# Fitting a helical minibinder to a pyrin domain surface

A protein surface that mixes aromatic rings with charged side chains poses a double problem: a binder must cover the rings without stranding the charges away from water or a partner. Here that surface belonged to a pyrin domain-containing protein from Toxicofera, and the binder was a 68-residue helical miniprotein.

Target sequence: MEELQESLEDVLLFALDDLHGEDFKRFKNKLHFSYLEGKDPIPWSKLKNANTLDVLQLLLEVYGEQGAQDATVKVLRAINMRDSASRLQKWN

Starting binder: SAAAAARSDAIAERLSRVILEHAPDDPELVRVVREIREQMAKLPEDDEDKIDYRDMLKQEVAEWRARQ

All structures and outcomes were computed, and none was confirmed by experiment. Each mutant was made from, and compared with, the baseline, meaning the best design up to that point. Residues belong to the binder unless identified as the target's.

## Glu63Lys

Glu63, on helix 3, formed salt bridges with target Arg26 and Lys30. Replacing it with lysine was predicted to impair binding severely, and no reliable pose emerged. Placing a positive charge beside these basic residues probably turned attraction into repulsion.

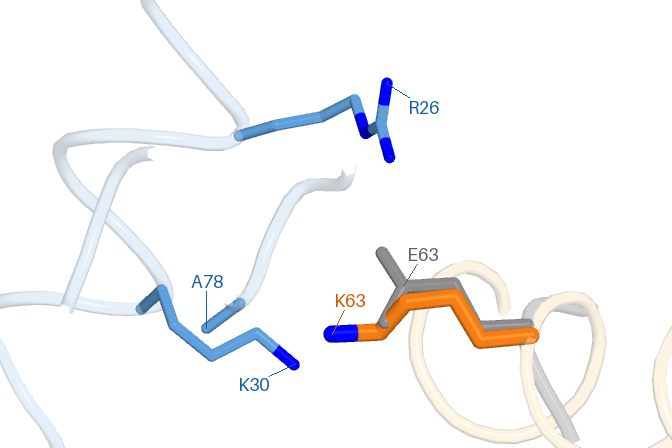
Glu63Lys laid onto the earlier pose near target Arg26 and Lys30, with the old side chain gray, the new one orange and target residues blue. These views use one predicted model apiece and draw its polar contacts as dashes; a bond that most other predictions lack is treated as absent in the text.

## Arg7Leu/Ile19Val

Arg7 and Ile19, on helix 1, made no lasting contact with the target. Their joint substitution was computed to be unfavorable. Neither new residue engaged the target, so the contacts left this result unexplained.

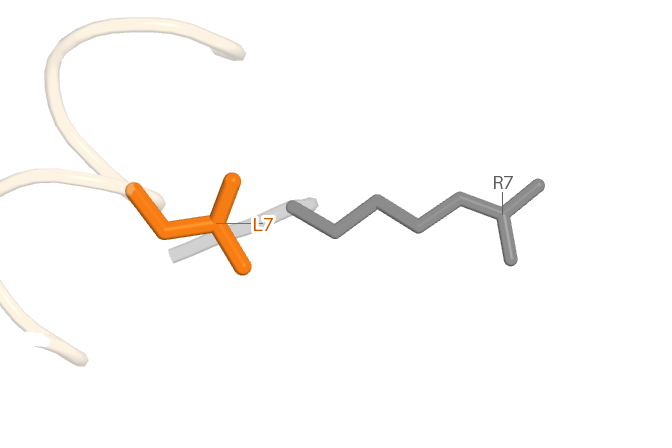
Arg7Leu, with the old binder laid onto the new pose.

## Arg31Lys/Asp49Ser

Arg31, on helix 2, hydrogen-bonded to the backbone of target Phe33 and rested against target Tyr35. Asp49, on helix 3, paired with target Lys48. The predicted effect of substituting both was strongly negative, and the binder could not be placed with confidence. Lysine lacks arginine's broad hydrogen-bonding group and serine lacks a charge, so either loss could have mattered.

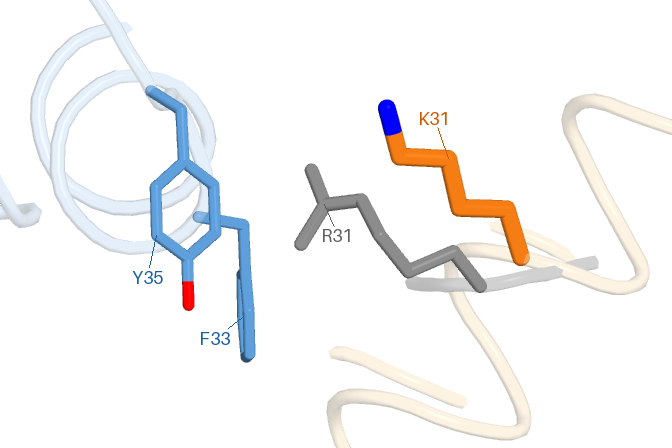
Arg31Lys beside target Phe33 and Tyr35.

## Glu35Phe

Glu35, on helix 2, lay against target Phe33. Phenylalanine here was predicted to improve binding greatly, and this mutant became the baseline.

The new ring touched target His32 and Pro41 as well as Phe33. Elsewhere, Glu60 gained contact with target Phe33 as Tyr53 lost it, and Gln59 lost a hydrogen bond to target Asn29. A carboxylate is costly to remove from water, whereas a phenyl ring benefits from burial, so phenylalanine probably suited this cluster of rings much better.

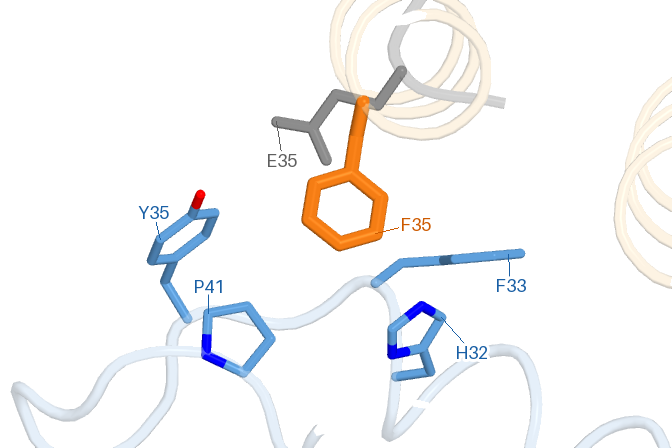
Glu35Phe among target His32, Phe33, Tyr35 and Pro41.

## Phe35Leu/Ile36Ala

Phe35 now spanned target His32, Phe33 and Pro41, while neighboring Ile36 touched target Phe33. Shrinking both was computed to be unfavorable. Leu35 kept the same partners, but Ala36 only grazed its own, and Arg31 lost its backbone hydrogen bond. Thinner nonpolar coverage was a likely cause.

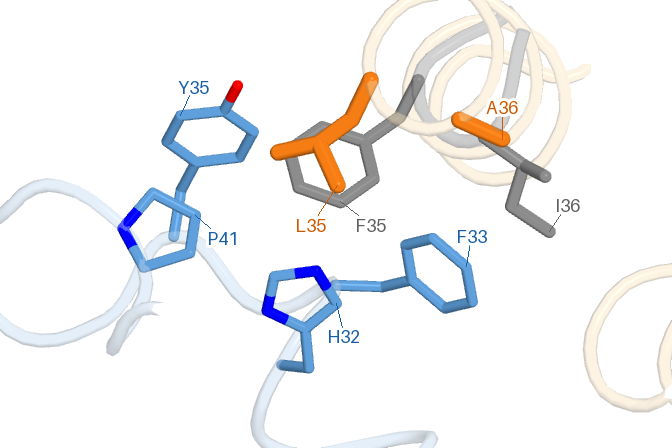
Phe35Leu/Ile36Ala beside target His32, Phe33 and Pro41.

## Asp52Asn

Asp52, on helix 3, lay against target Trp44 and hydrogen-bonded to it. Conversion to the amide was predicted to impair binding sharply. Asn52 merely brushed target Trp44 and Lys48, and Phe35 lost touch with target Pro41. Because the two side chains are nearly the same size, the carboxylate's greater strength as a hydrogen-bond acceptor probably made the difference.

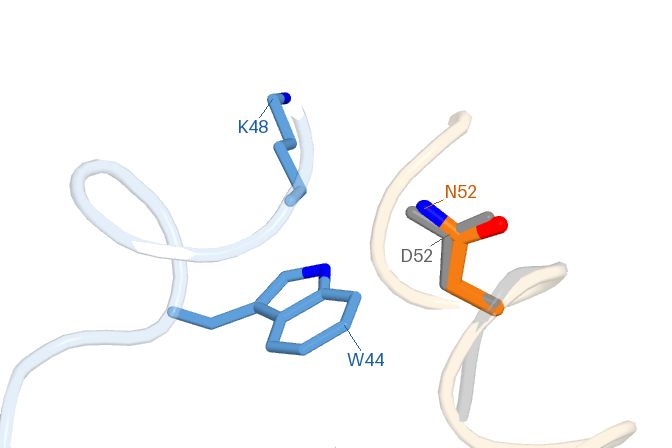
Asp52Asn near target Trp44 and Lys48.

## Arg31Glu/Met56Pro

Arg31 bonded to the backbone of target Phe33, and Met56, on helix 3, nestled among target Asn29, Phe33 and Trp44. The predicted effect of this pair was strongly negative, with no dependable pose. Glutamate cannot replace arginine as a hydrogen-bond donor, and proline tends to break helices. Either might have been enough.

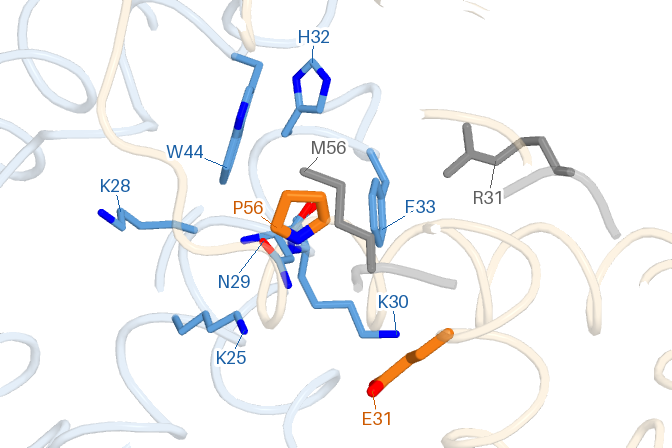
Arg31Glu/Met56Pro laid onto the earlier pose near target Asn29, Phe33 and Trp44.

## Phe35Met/Ile36Ala

Phe35 and Ile36 both covered target Phe33. Substituting methionine and alanine was predicted to impair binding. Met35 still reached target His32, Phe33 and Pro41, and Ala36 still met target Phe33. With those partners unchanged, the cost may have come from a less snug fit.

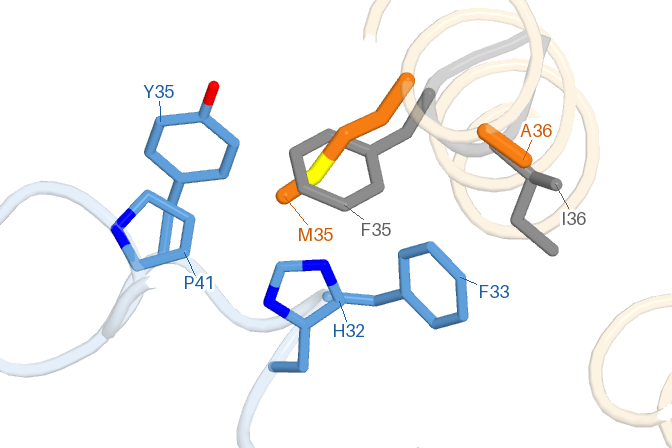
Phe35Met/Ile36Ala beside target His32, Phe33 and Pro41.

## Phe35Glu/Asp49Met

This mutant returned Phe35, in the target's ring cluster, to glutamate and replaced Asp49, the partner of target Lys48. It was computed to be highly unfavorable. Glu35 touched only target Phe33, Met49 leaned on target Trp44, and Asp52 took over the salt bridge. Undoing the earlier aromatic gain probably explained much of the loss.

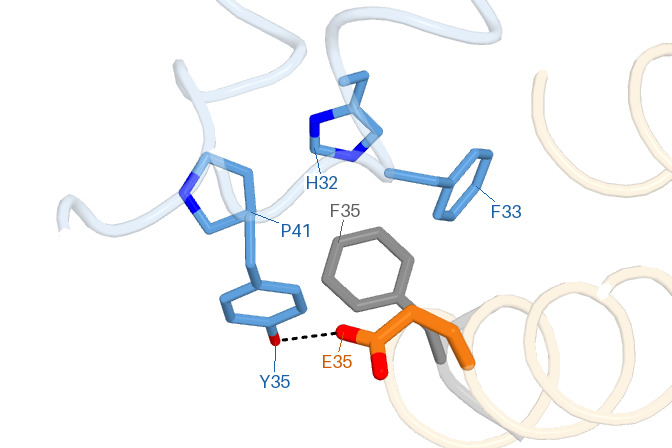
Phe35Glu near target His32, Phe33 and Pro41.

## Met56Phe

Met56 sat between target Asn29, Phe33 and Trp44. Phenylalanine in its place was predicted to impair binding greatly. The ring kept those partners, but Tyr53 lost contact with target Trp44. This space may have needed a flexible, unbranched chain that could adapt to its neighbors.

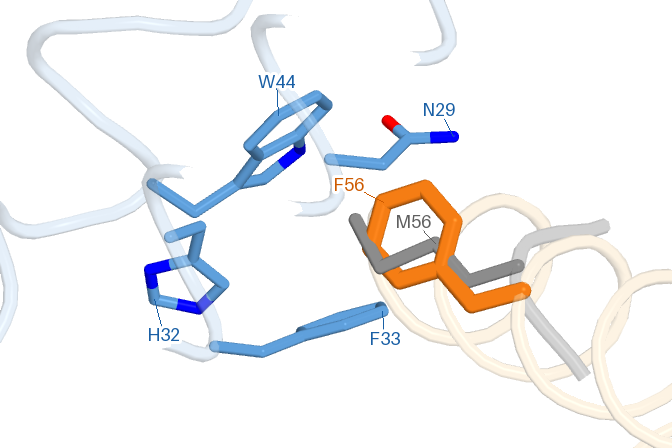
Met56Phe among target Asn29, His32, Phe33 and Trp44.

## Val32Thr/Phe35Gly

Val32, on helix 2, shared target Phe33 with Phe35. The predicted effect of substituting both was strongly negative. Thr32 kept its contact, but Gly35 hardly reached the target and Arg31 lost its hydrogen bond. A new salt bridge from Asp55 to target Lys25 did not compensate. Glycine probably left the ring cluster uncovered and may also have loosened the helix.

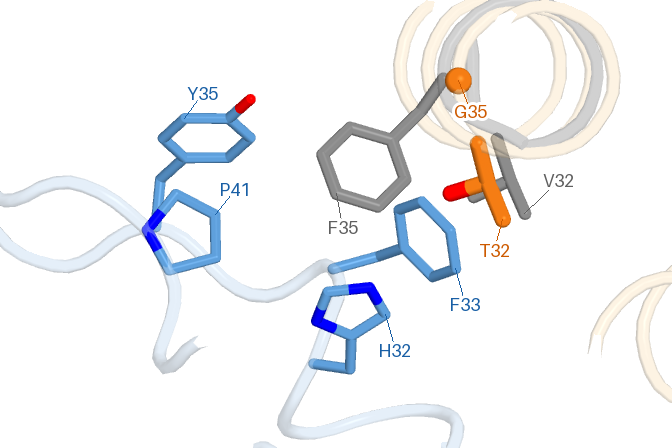
Val32Thr/Phe35Gly near target His32, Phe33 and Pro41.

## Phe35Leu/Asp49Val

Phe35 covered the target's ring cluster, and Asp49 paired with target Lys48. Making both aliphatic was computed to be highly unfavorable. Leu35 retained only target Phe33 and Val49 skimmed target Trp44, while Asp52 again picked up the salt bridge. Reduced packing and the missing charge could both have contributed.

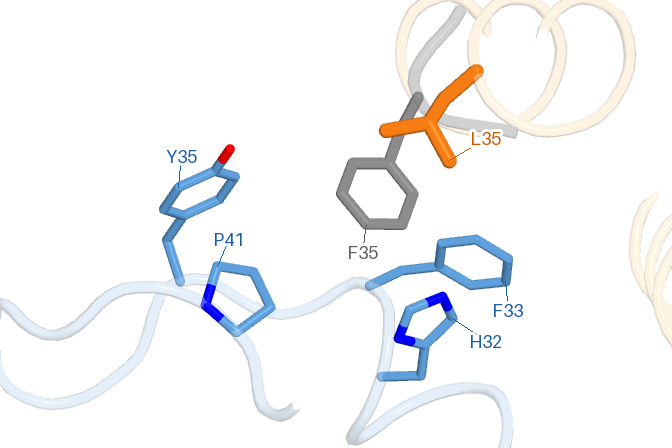
Phe35Leu beside target His32, Phe33 and Pro41.

## Ala6Gly

Ala6, on helix 1, had no stable target contact. The predicted effect of glycine was roughly neutral, and the baseline was kept. Gly6 likewise stayed out of the interface. Arg31 lost its packing against target Tyr35, suggesting that this contact mattered little.

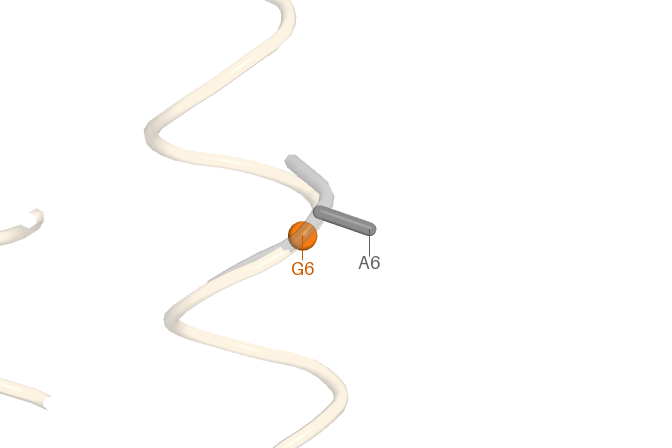
Ala6Gly, with no target residue close enough to draw.

## His22Phe/Gln59Glu

His22, on helix 1, made no persistent target contact, and Gln59, on helix 3, only grazed target Arg26. The double substitution was predicted to improve binding, and both changes joined Phe35 in the new baseline.

Glu59 formed a salt bridge with target Lys25 and a hydrogen bond with target Asn29, although it also approached the like charge of target Glu22. Met56 gained contact with target His32, while Phe22 remained outside the interface. The new polar bonds were the likeliest explanation, but neither substitution was tested alone.

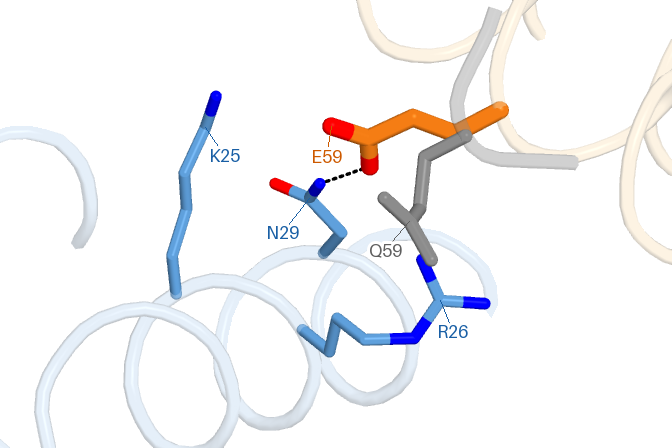
Gln59Glu near target Lys25, Arg26 and Asn29.

## Glu60Gly/Glu63Ala

On helix 3, Glu60 paired with target Lys30 and touched target Phe33, while Glu63 bridged target Arg26 and Lys30. Removing both acids was computed to be unfavorable. Neither replacement held a target contact, and target Lys30 instead paired with Glu28, close to the positive Arg31. That arrangement probably made up only part of the lost attraction.

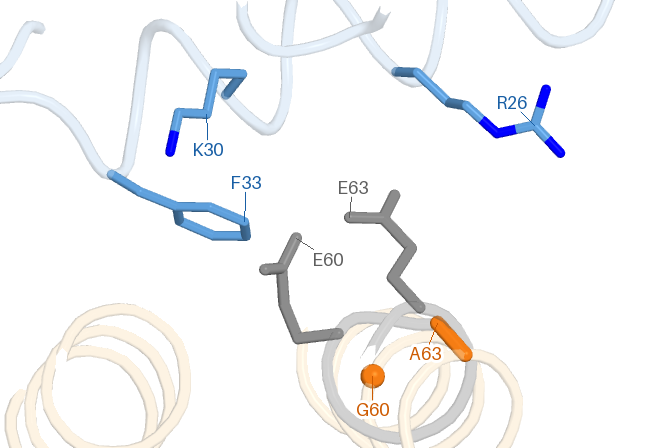
Glu60Gly/Glu63Ala near target Arg26, Lys30 and Phe33.

## Arg31Lys/Phe35Arg

Arg31 bonded to the backbone of target Phe33, and Phe35 covered the ring cluster. The predicted effect of changing both was strongly negative. Lys31 disengaged, while Arg35 took over the backbone bond and touched target Phe33 and Pro41, but not His32. Relocating the bond apparently could not replace the original combination of donor and ring.

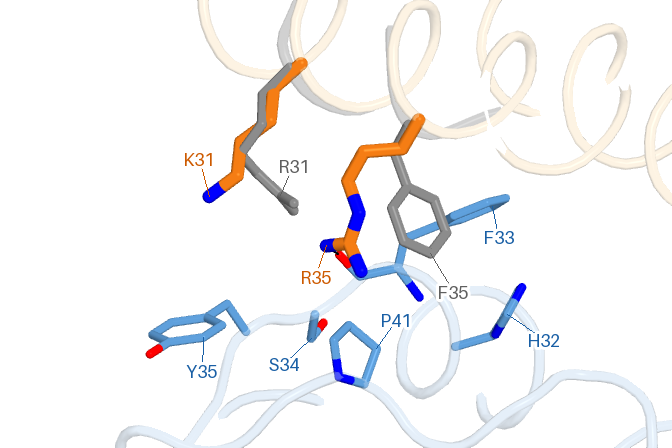
Arg31Lys/Phe35Arg beside target His32, Phe33, Tyr35 and Pro41.

## Ile36Phe/Asp49Val

Ile36 rested on target Phe33, while Asp49 touched target Trp44 and paired with target Lys48. This mutant was predicted to impair binding severely and yielded no trustworthy pose. Crowding by the larger ring, loss of the salt bridge, or both may have been responsible.

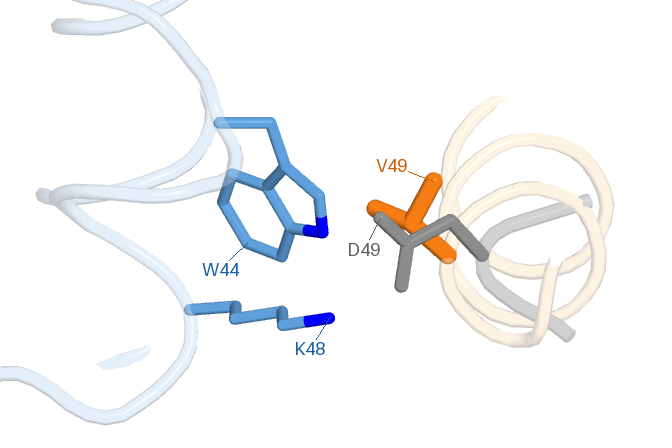
Asp49Val laid onto the earlier pose near target Trp44 and Lys48.

## Phe35Met/Met56Ile

Phe35 and Met56 both touched target His32 and Phe33, and reached target Pro41 and Trp44, respectively. Replacing them was computed to be highly unfavorable. Met35 lay against target Phe33 and Tyr35, and Ile56 against target Asn29, Phe33 and Trp44. Neither met target His32, and Glu63 lost its bridge to target Lys30. Losing a ring at one site and adding a branch at the other may have shifted the fit.

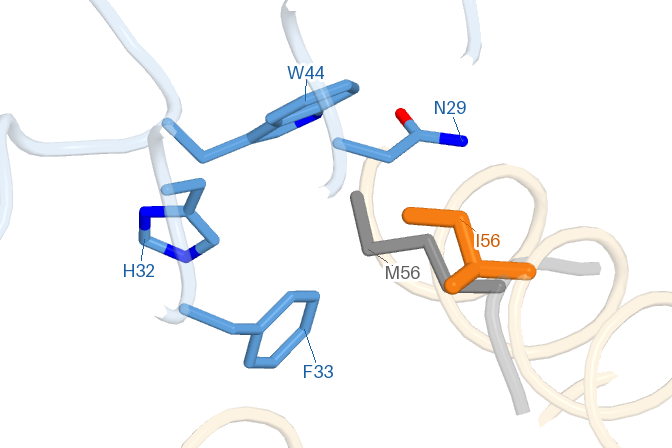
Met56Ile among target Asn29, His32, Phe33 and Trp44.

## Leu15Tyr

Leu15, on helix 1, had no sustained target contact. The predicted effect of tyrosine was negative. Tyr15 had no such contact either, so the interface offered no explanation, though the binder's own packing may have suffered.

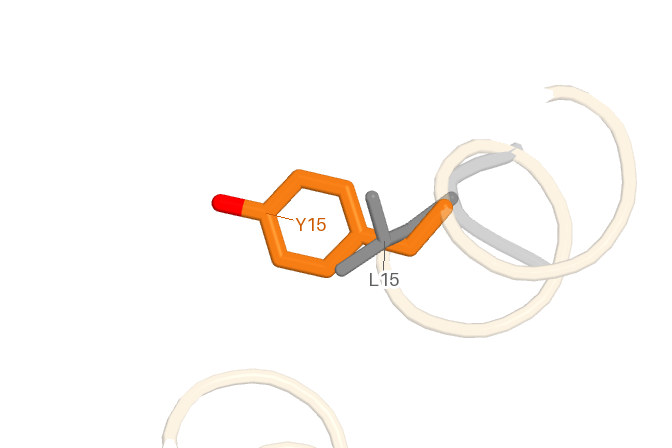
Leu15Tyr, with no target residue close enough to draw.

## The final design

The best design was His22Phe/Glu35Phe/Gln59Glu, a combination predicted to improve binding greatly over the start.

Final binder: SAAAAARSDAIAERLSRVILEFAPDDPELVRVVRFIREQMAKLPEDDEDKIDYRDMLKEEVAEWRARQ

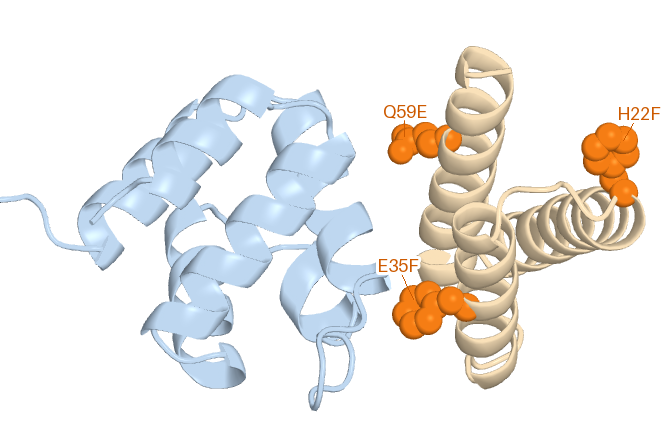
The final complex, with the target pale blue, the binder pale orange and the substituted side chains as orange spheres.

## What this target wants from a binder

The predictions favored a nonpolar center around target Phe33. On binder helix 2, Val32 and Ile36 covered that ring, and Phe35 extended the coverage to target His32 and Pro41, the only gain traced to a single substitution. Arg31 added a hydrogen bond to the target backbone. On helix 3, flexible Met56 fitted between target Phe33 and Trp44, while Tyr53, which was never varied, hydrogen-bonded to target His32.

Around this center, the predictions favored acids along helix 3: Asp49 for target Lys48, Asp52 for target Trp44, Glu59 for target Lys25 and Asn29, Glu60 for target Lys30, and Glu63 for target Arg26 and Lys30.

Single substitutions argued against a positive charge at binder position 63, an amide at 52, a phenyl ring at 56 and tyrosine at 15. With less certainty, paired substitutions argued against giving up Arg31, Phe35, Ile36 or Asp49, and against putting glycine or proline in the contacting helices.